# Editing a minibinder around a loop tyrosine

A tyrosine sits in a loop of an archaeal hypoxanthine/guanine phosphoribosyltransferase, offering a binder both an aromatic ring to lean on and a hydroxyl for hydrogen bonds. This enzyme was the target of a 67-residue, three-helix minibinder. Every structure and binding outcome here was predicted by computer, and none came from an assay.

Target sequence: MLERLKKSLEDAPVVSMGDYQYFVHPITDGVPRMNPALLREVLDAVVRAADLHCDVILAPEAMGIPLVVPISLRTGIPYVVVRKRCYSLPGEVSVKQVTGYSEKDMFINDIKSGDRVVIIDDVISTGGTLRAMVQALKTMGAEIVDIVVVVEKVGHKENLEEELGVHIKTLVKVEVRNGQVNLVT

Starting binder: SKEETKADWEETQKLAKQLGESKDAKKMKFFISKADEKGADAAEIKQLLKLVKEVKAKDEAERAARQ

Predicted structure:
């Protein structure tokens, strides 16, 4: 199950400087080249895992887009992208992604009170993007039906779930050790 | 503290703008860009600040050695 994803993650290039390490993968970064068979495997798994009884799918730019577009086409469910750009449309909600060093604005358009929303994202690391999205949806009075994330970087999901009062489904869990991506169970 | 982390981040970005086009400089800019995009905790930012200083010093030393 998810054999292409798991192998491609284990084989992913790791950029390192000192002890700081970052893996690069087509699902999470859009490079290297995306194999359509890999993408199909991931999309099938997301659709299988997600409760899609919803009005709209919400995904953040940039790497949520390659997931949400084909899912929308397969399911007939419309989607909205969380943007880093303000459009000033009526009903636009701004949300701050707050870290220990900065605040960044993100913008959600065309989600209404009472909408049933599924969140789909490529990766969770510190969880700041998901935190902002969940908080915004709750403030708008939207219902969060499900949250599905393809790749979980070890260390942050459970604390975020507790903080936000949500369950986050992740398909694979990874860590980077000694220049190598390792799958975690 | 939050104030210390913000100051460390601002210094990290300032130093990154001073880097040239060496392989290490490009790699350092990549890590800083990723931290900006995805968020980084205080420990990560301290590590990035240390690394950018090391890259800057190394590149300056290599430049001097070639002259």
């Amino acid at each position: 199950m998810l054999e292409r994803l798991k192998k491609s993650l284990e084989d992913a290039p790791v950029v390192s400087m000192g002890d700081y390490q970052y893996f690069v993968h087509p699902i999470t970064d859009g490079v290297p080249r995306m194999n359509p068979a890999l993408l199909r495997e991931v999309l099938d798994a997301v659709v299988r895992a997600a409760d899609l009884h919803c009005d709209v799918i919400l995904a953040p730019e940039a790497m949520g887009i390659p997931l949400v577009v084909p899912i929308s086409l397969r399911t007939g469910i419309p989607y909205v992208v969380v943007r880093k750009r303000c459009y000033s449309l009526p009903g636009e909600v701004s949300v701050k992604q707050v870290t220990g060093y900065s605040e960044k604005d993100m913008f959600i358009n065309d989600i209404k009170s009472g909408d049933r929303v599924v969140i789909i994202d490529d990766v969770i690391s510190t969880g700041g993007t998901l935190r902002a999205m969940v908080q915004a949806l709750k403030t708008m009075g939207a219902e969060i039906v499900d949250i599905v994330v393809v790749v979980e970087k070890v260390g942050h999901k459970e604390n975020l779930e507790e903080e936000l009062g949500v369950h986050i489904k992740t398909l694979v869990k990874v860590e980077v050790r000694n220049g190598q991506v390792n799958l975690v169970t | 503290s939050k104030e210390e982390t913000k100051a460390d981040w601002e210094e990290t970005q300032k130093l990154a703008k001073q880097l040239g086009e060496s392989k290490d400089a490009k790699k350092m800019k990549f890590f800083i860009s990723k931290a900006d995009e995805k968020g980084a905790d205080a420990a990560e930012i301290k590590q990035l600040l240390k690394l950018v200083k090391e890259v800057k010093a190394k590149d300056e030393a290599e430049r001097a050695a070639r002259q």

That tyrosine, the target's Tyr101, lay against binder residues Thr5, Lys6, Trp9 and Ile45. The binder's second and third helices covered a hydrophobic patch formed by the target's strand residues Val15, Met17, Tyr20 and Tyr22. A script chose the edits, applying each set to the best binder so far, called the working design.

## Phe30 to valine, Phe31 to isoleucine

With valine in place of Phe30 and isoleucine in place of Phe31, predicted affinity came out roughly flat. Both rings had reached from helix 2 onto the hydrophobic patch. Val30 only grazed the target's Tyr22, while Ile31 kept Met17, Tyr20 and Tyr22 but lost Val15 and Ser16. New polar contacts, including a salt bridge from binder Lys38 to target Asp122, may have compensated. Neither edit was kept.

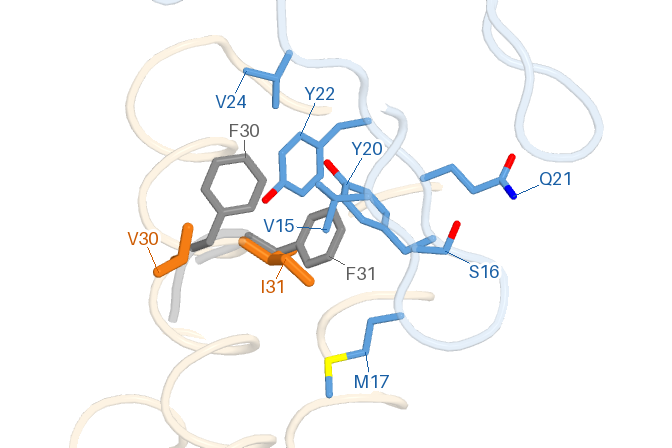
Valine in place of Phe30 and isoleucine in place of Phe31 (old side chains gray, new orange), with target residues including Val15, Met17, Tyr20 and Tyr22 in blue. Throughout, dashed lines are the polar contacts of just the one model drawn; some don't hold up in repeat predictions, and the text doesn't count them.

## Asp36 to lysine, Leu51 to methionine

Introducing lysine in place of Asp36 and methionine in place of Leu51 brought a steep decline in predicted binding. Asp36, on helix 2, had formed a salt bridge with the target's Lys104, and Leu51, on helix 3, had touched its Met17. The mutant could not be placed reliably and was dropped. Repulsion between the lysines is a plausible cause.

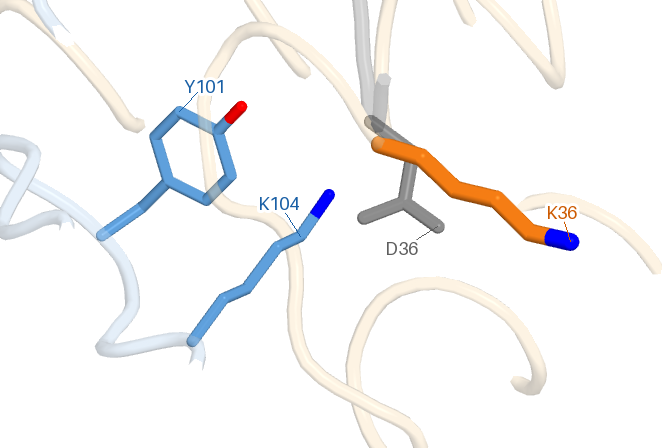
Lysine in place of Asp36, laid onto the earlier pose beside target Tyr101 and Lys104.

## Met28 to isoleucine, Phe31 to tryptophan

Relative to the working design, isoleucine in place of Met28 and tryptophan in place of Phe31 made a poorer predicted binder. Both original helix 2 residues had rested on the target's Met17. Tryptophan may have been too bulky there, though the model gave no dependable arrangement to inspect. The starting design stayed.

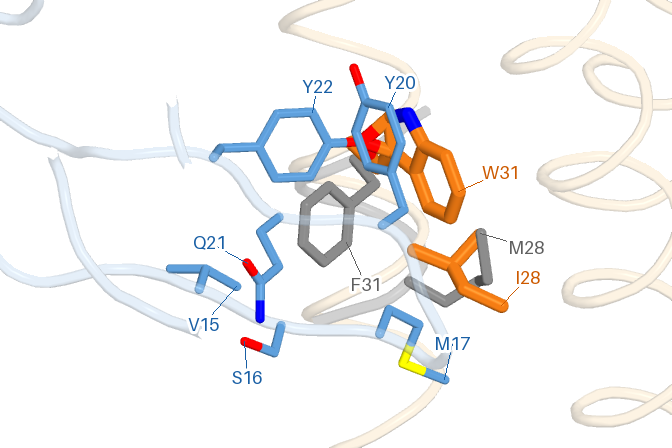
Tryptophan in place of Phe31 and isoleucine in place of Met28, near target Val15, Met17, Tyr20 and Tyr22.

## Glu21 to serine, Gln47 to leucine

Consider serine in place of Glu21 and leucine in place of Gln47: predicted affinity rose. Binder position 21, in a loop, made no lasting target contact either way. On helix 3, Leu47 kept glutamine's contact with the target's Tyr20 and also reached Asp19. A nonpolar side chain probably suited that ring better, although the edits were not tested separately. Both entered the working design.

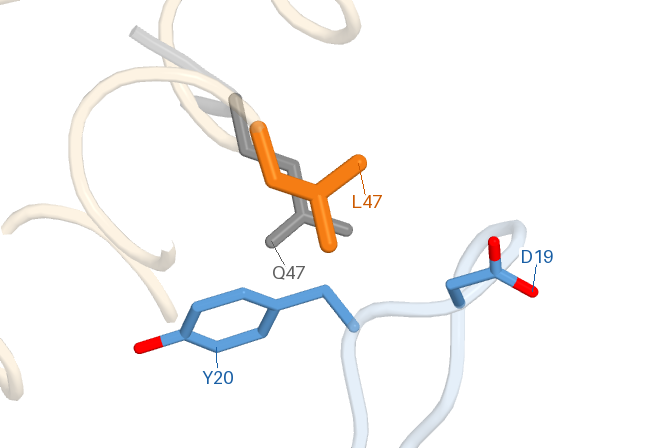
Leucine in place of Gln47, beside target Asp19 and Tyr20.

## Asp36 to leucine, Ile45 to lysine, Leu51 to methionine

The mutant with leucine in place of Asp36, lysine in place of Ile45 and methionine in place of Leu51 was expected to bind far less tightly than the working design. Its position on the target was uncertain. Losing the salt bridge to target Lys104 and putting a charge where Ile45 had met target Tyr101 could both have hurt. It was discarded.

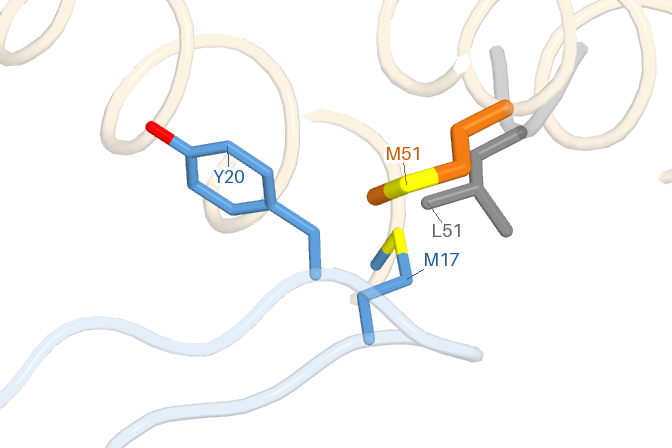
Methionine in place of Leu51, near target Met17 and Tyr20.

## Asp41 and Glu44 to leucine, Leu47 to isoleucine

With leucine in place of both Asp41 and Glu44, and isoleucine in place of Leu47, predicted affinity went sharply down. The binder's loop residue Asp41 had skimmed the target's Thr126 and His156, while Glu44 and Leu47 had lain against its Tyr20. No reliable complex emerged to explain the loss, and this more hydrophobic mutant was set aside.

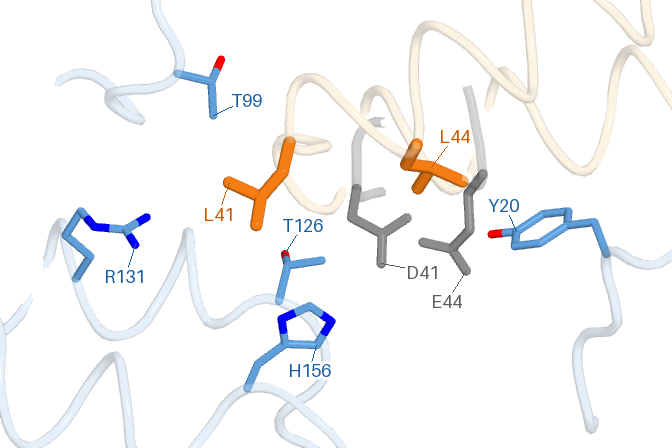
Leucines in place of Asp41 and Glu44, with target Tyr20, Thr126 and His156.

## Phe31 to proline, Lys34 to tryptophan, Glu44 to leucine

Putting proline in place of Phe31, tryptophan in place of Lys34 and leucine in place of Glu44 gave a large decline in modelled binding. Lys34 had touched the target's Tyr22 and paired with its Asp29. Proline lacks the backbone hydrogen that holds a helix together, so it may have distorted helix 2 over the hydrophobic patch. The mutant found no convincing fit and was dropped.

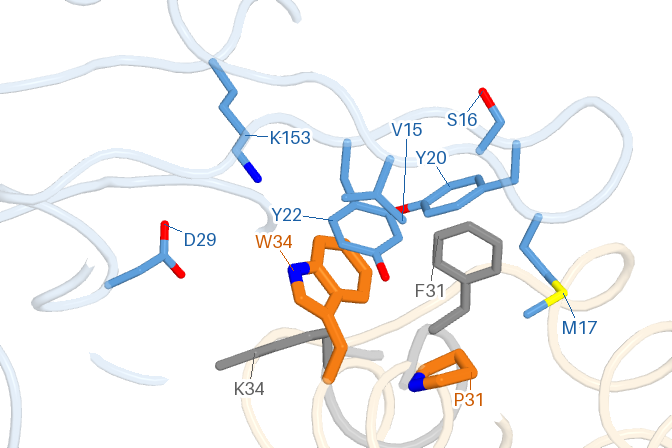
Proline in place of Phe31 and tryptophan in place of Lys34, near target Met17, Tyr20, Tyr22 and Asp29.

## Phe31 to isoleucine, Asp36 to glutamate, Ala40 to tryptophan

Compared with the working design, isoleucine in place of Phe31, glutamate in place of Asp36 and tryptophan in place of Ala40 made a far poorer predicted binder. Ala40's loop backbone had hydrogen-bonded to the target's Tyr101. Tryptophan may have crowded that spot, or the longer acid may have fitted target Lys104 badly. No trustworthy structure settled the question, and nothing was kept.

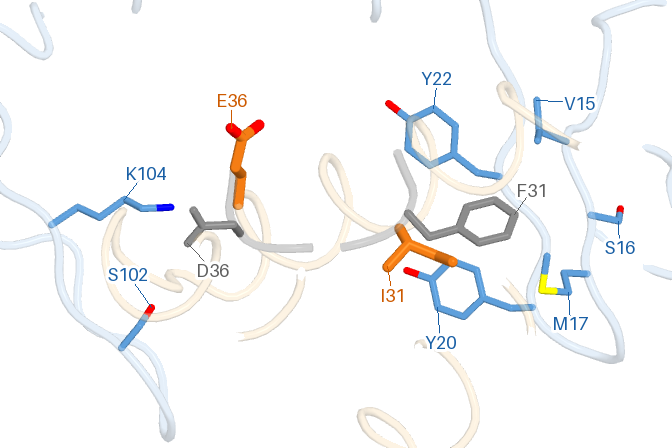
Isoleucine in place of Phe31 and glutamate in place of Asp36, laid onto the earlier pose near target Met17, Tyr20, Ser102 and Lys104.

## Lys6 to arginine, Leu51 to valine

Take arginine in place of Lys6 and valine in place of Leu51: computed affinity was lowered. Arg6 still touched the target's Tyr101, and Val51 its Met17. Elsewhere, binder Asp36 lost its backbone hydrogen bond to target Lys104, and binder Glu44 left target Tyr20, suggesting that the binder sat a little differently. The working design stood.

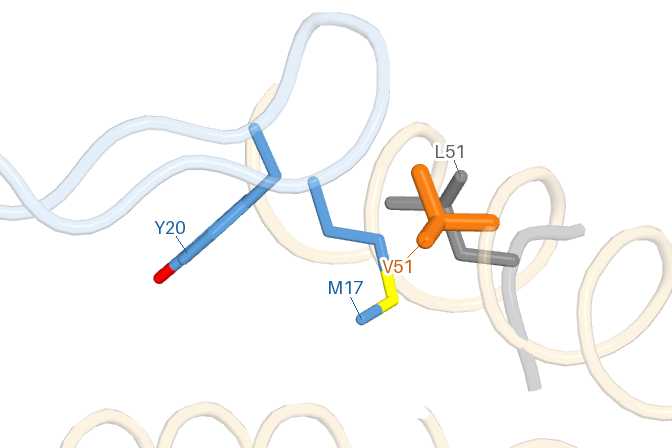
Valine in place of Leu51, beside target Met17 and Tyr20.

## Thr5 to valine, Lys6 to leucine, Asp36 to serine

The mutant carrying valine in place of Thr5, leucine in place of Lys6 and serine in place of Asp36 was predicted to bind less tightly. Both helix 1 replacements stayed against the target's Tyr101. Ser36 made backbone hydrogen bonds to the target's Thr99 and Ser102, but had no charge to pair with Lys104, a likely cost. These edits were left behind.

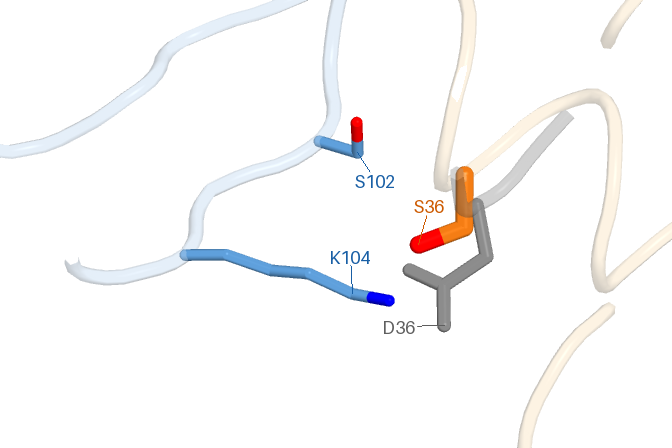
Serine in place of Asp36, with target Ser102 and Lys104.

## Trp9 to asparagine, Lys34 to phenylalanine

With asparagine in place of Trp9 and phenylalanine in place of Lys34, predicted affinity was far down. The edits removed a broad ring from beside the target's Tyr101 and the charge that had paired with its Asp29. Either could have mattered, but the mutant had no well-defined placement and was rejected.

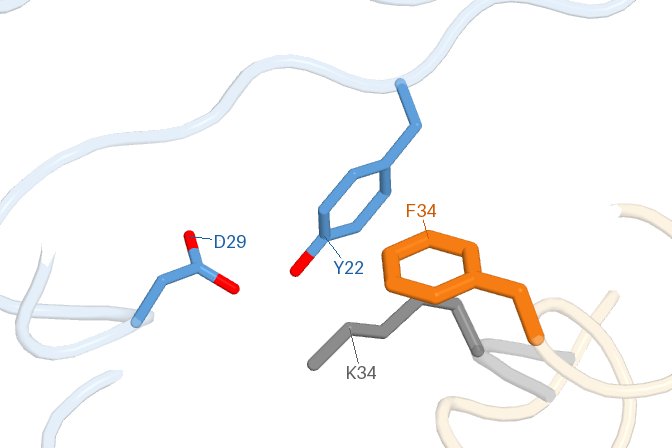
Phenylalanine in place of Lys34, near target Tyr22 and Asp29.

## Lys2 to aspartate, Phe31 to leucine, Ala61 to glutamate

Introducing aspartate in place of Lys2, leucine in place of Phe31 and glutamate in place of Ala61 improved predicted binding. Lys2, on helix 1, had only brushed the target's Gly100, whereas Asp2 lay against Tyr101 and hydrogen-bonded to it. Leu31 still covered the target's Val15, Met17 and Tyr20, giving up Ser16 and Tyr22. Glu61 had no consistent target contact.

Binder Trp9 gained a hydrogen bond to target Ser102, and binder Asp36 a backbone bond to target Thr99, while binder Lys6 slipped off Tyr101. A better grip on the tyrosine's loop may explain the gain, though no edit was isolated. All three were carried forward.

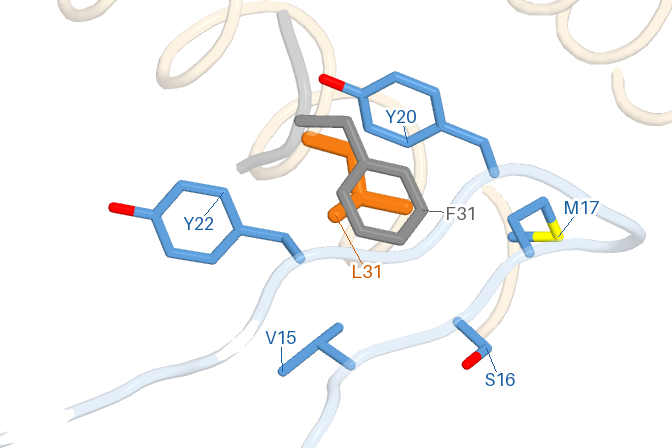
Leucine in place of Phe31, among target Val15, Ser16, Met17, Tyr20 and Tyr22.

## Lys27 to threonine, Lys34 to methionine

Relative to the working design, threonine in place of Lys27 and methionine in place of Lys34 made a better predicted binder. Thr27 kept the target's Met17 but gave up Val15 and a hydrogen bond to Ser16's backbone. Met34 kept the target's Tyr22 without the salt bridge to Asp29. Meanwhile, binder Leu31 reached target Ser16, and binder Glu37 formed a salt bridge with target Lys84. These uncharged side chains may have let helix 2 settle more favorably, and both were kept.

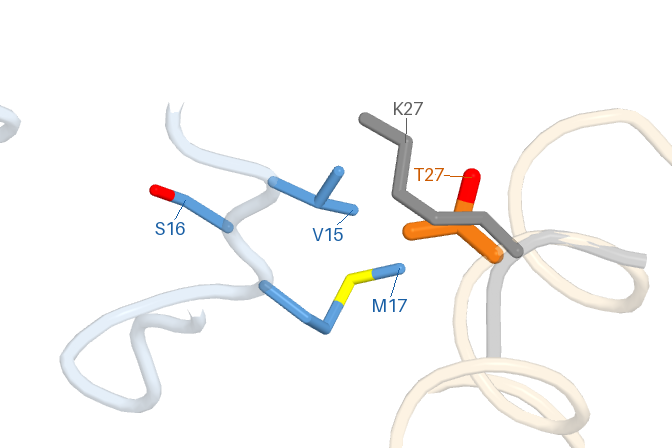
Threonine in place of Lys27, beside target Val15, Ser16 and Met17.

## Leu31 to isoleucine, Glu44 to glycine

Consider isoleucine in place of Leu31 and glycine in place of Glu44: predicted affinity fell a long way. Ile31 touched the same target residues as leucine, while Gly44 hardly reached the target's Tyr20. The contacts alone do not explain so large a drop. Both replacements favor helices less than their predecessors, glycine especially, which may have contributed. Neither was adopted.

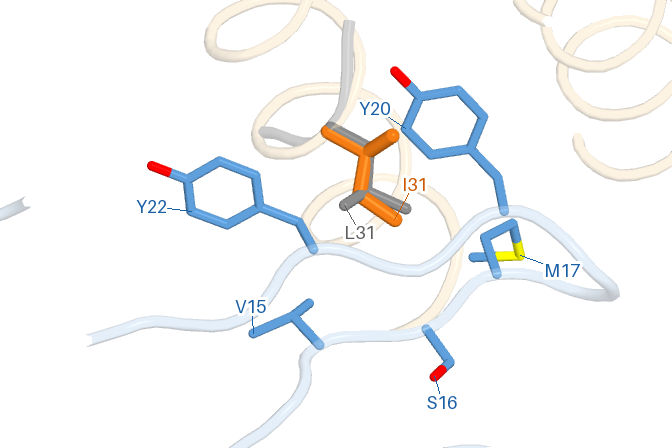
Isoleucine in place of Leu31, among target Val15, Ser16, Met17, Tyr20 and Tyr22.

## Thr5 to lysine, Glu44 to proline, Ile45 to valine

The mutant with lysine in place of Thr5, proline in place of Glu44 and valine in place of Ile45 was expected to bind much less tightly. Thr5 and Ile45 had both touched the target's Tyr101, and proline may have disturbed helix 3. With the bound structure uncertain, the cause stayed open, and the working design was unchanged.

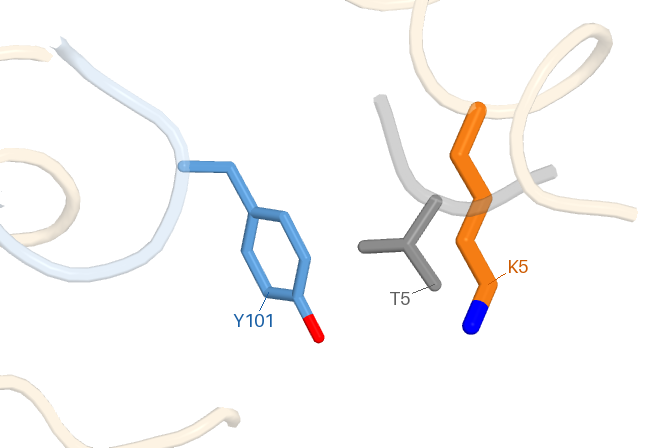
Lysine in place of Thr5, laid onto the earlier pose beside target Tyr101.

## Trp9 to lysine, Ala35 to glutamate

With lysine in place of Trp9 and glutamate in place of Ala35, computed affinity went steeply down. Lys9 lost tryptophan's contact with the target's Tyr101 and its hydrogen bond to Ser102. Glu35, like the alanine before it on helix 2, merely grazed the target's Tyr20. The missing ring therefore seems the likelier cause, and the mutant was dropped.

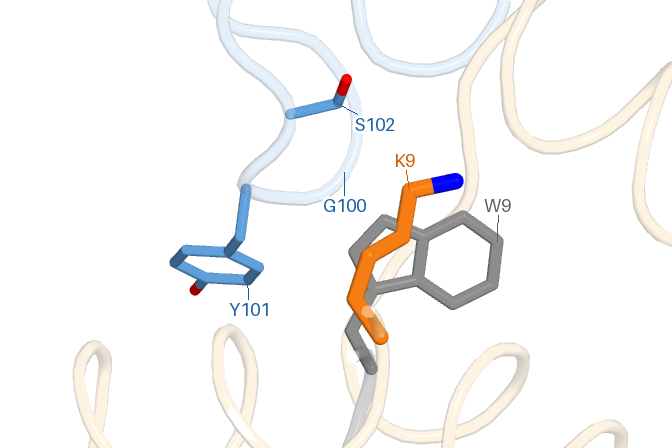
Lysine in place of Trp9, near target Gly100, Tyr101 and Ser102.

## Lys6 to methionine, Met34 to arginine, Asp36 to threonine

Putting methionine in place of Lys6, arginine in place of Met34 and threonine in place of Asp36 produced a large decline in predicted binding. Met6 and Arg34 touched the target's Tyr101 and Tyr22, respectively, as their predecessors did in the working design. Thr36, however, lost aspartate's bonds to the target's Thr99, Ser102 and Lys104. Salt bridges from binder Glu37 to target Lys84 and binder Lys38 to target Asp29 also vanished, suggesting a wider polar network had come apart. The edits were not kept.

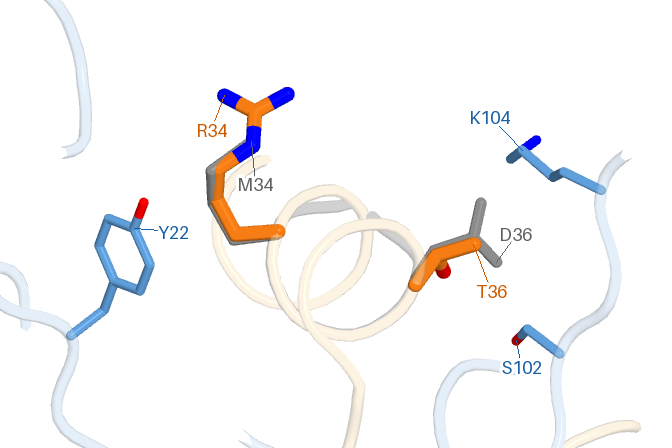
Threonine in place of Asp36 and arginine in place of Met34, with target Tyr22, Ser102 and Lys104.

## What this target wants from a binder

The best design carried Asp2, Ser21, Thr27, Leu31, Met34, Leu47 and Glu61. It was predicted to bind far better than the start, with a confidently modelled interface.

Final binder: SDEETKADWEETQKLAKQLGSSKDAKTMKFLISMADEKGADAAEIKLLLKLVKEVKAKDEEERAARQ

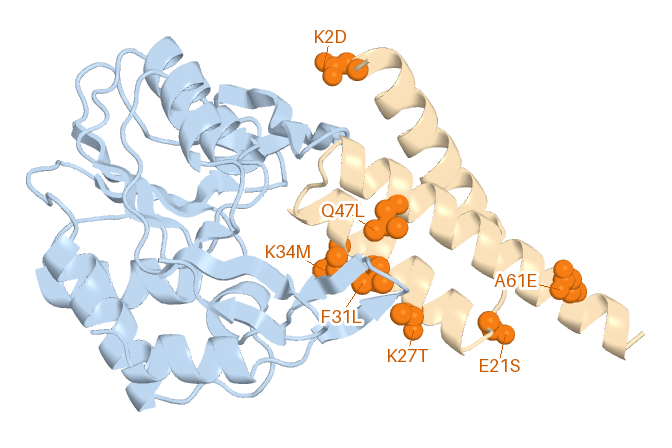
The final complex, with the target pale blue, the binder pale orange and the side chains that differ from the start as orange spheres.

Around the target's Tyr101, the predictions favored a cradle of binder Trp9, Thr5, Lys6 and Ile45, with Asp2 adding a hydrogen bond. Over the target's Val15, Met17, Tyr20 and Tyr22, they favored mostly nonpolar binder side chains: leucine at 31, 47, 48 and 51, methionine at 28 and 34, phenylalanine at 30 and a small threonine at 27. Facing the target's Lys104 and Lys84, they favored the binder's acids Asp36 and Glu37, with binder Lys38 opposite target Asp29.

Every mutant that replaced the binder's Trp9, Asp36, Glu44, Ile45 or Leu51 was predicted to bind worse, as were those with proline or glycine introduced into a helix, or tryptophan at 31. Because edits always came in groups, these are patterns rather than isolated effects, but the predictions favor avoiding those changes.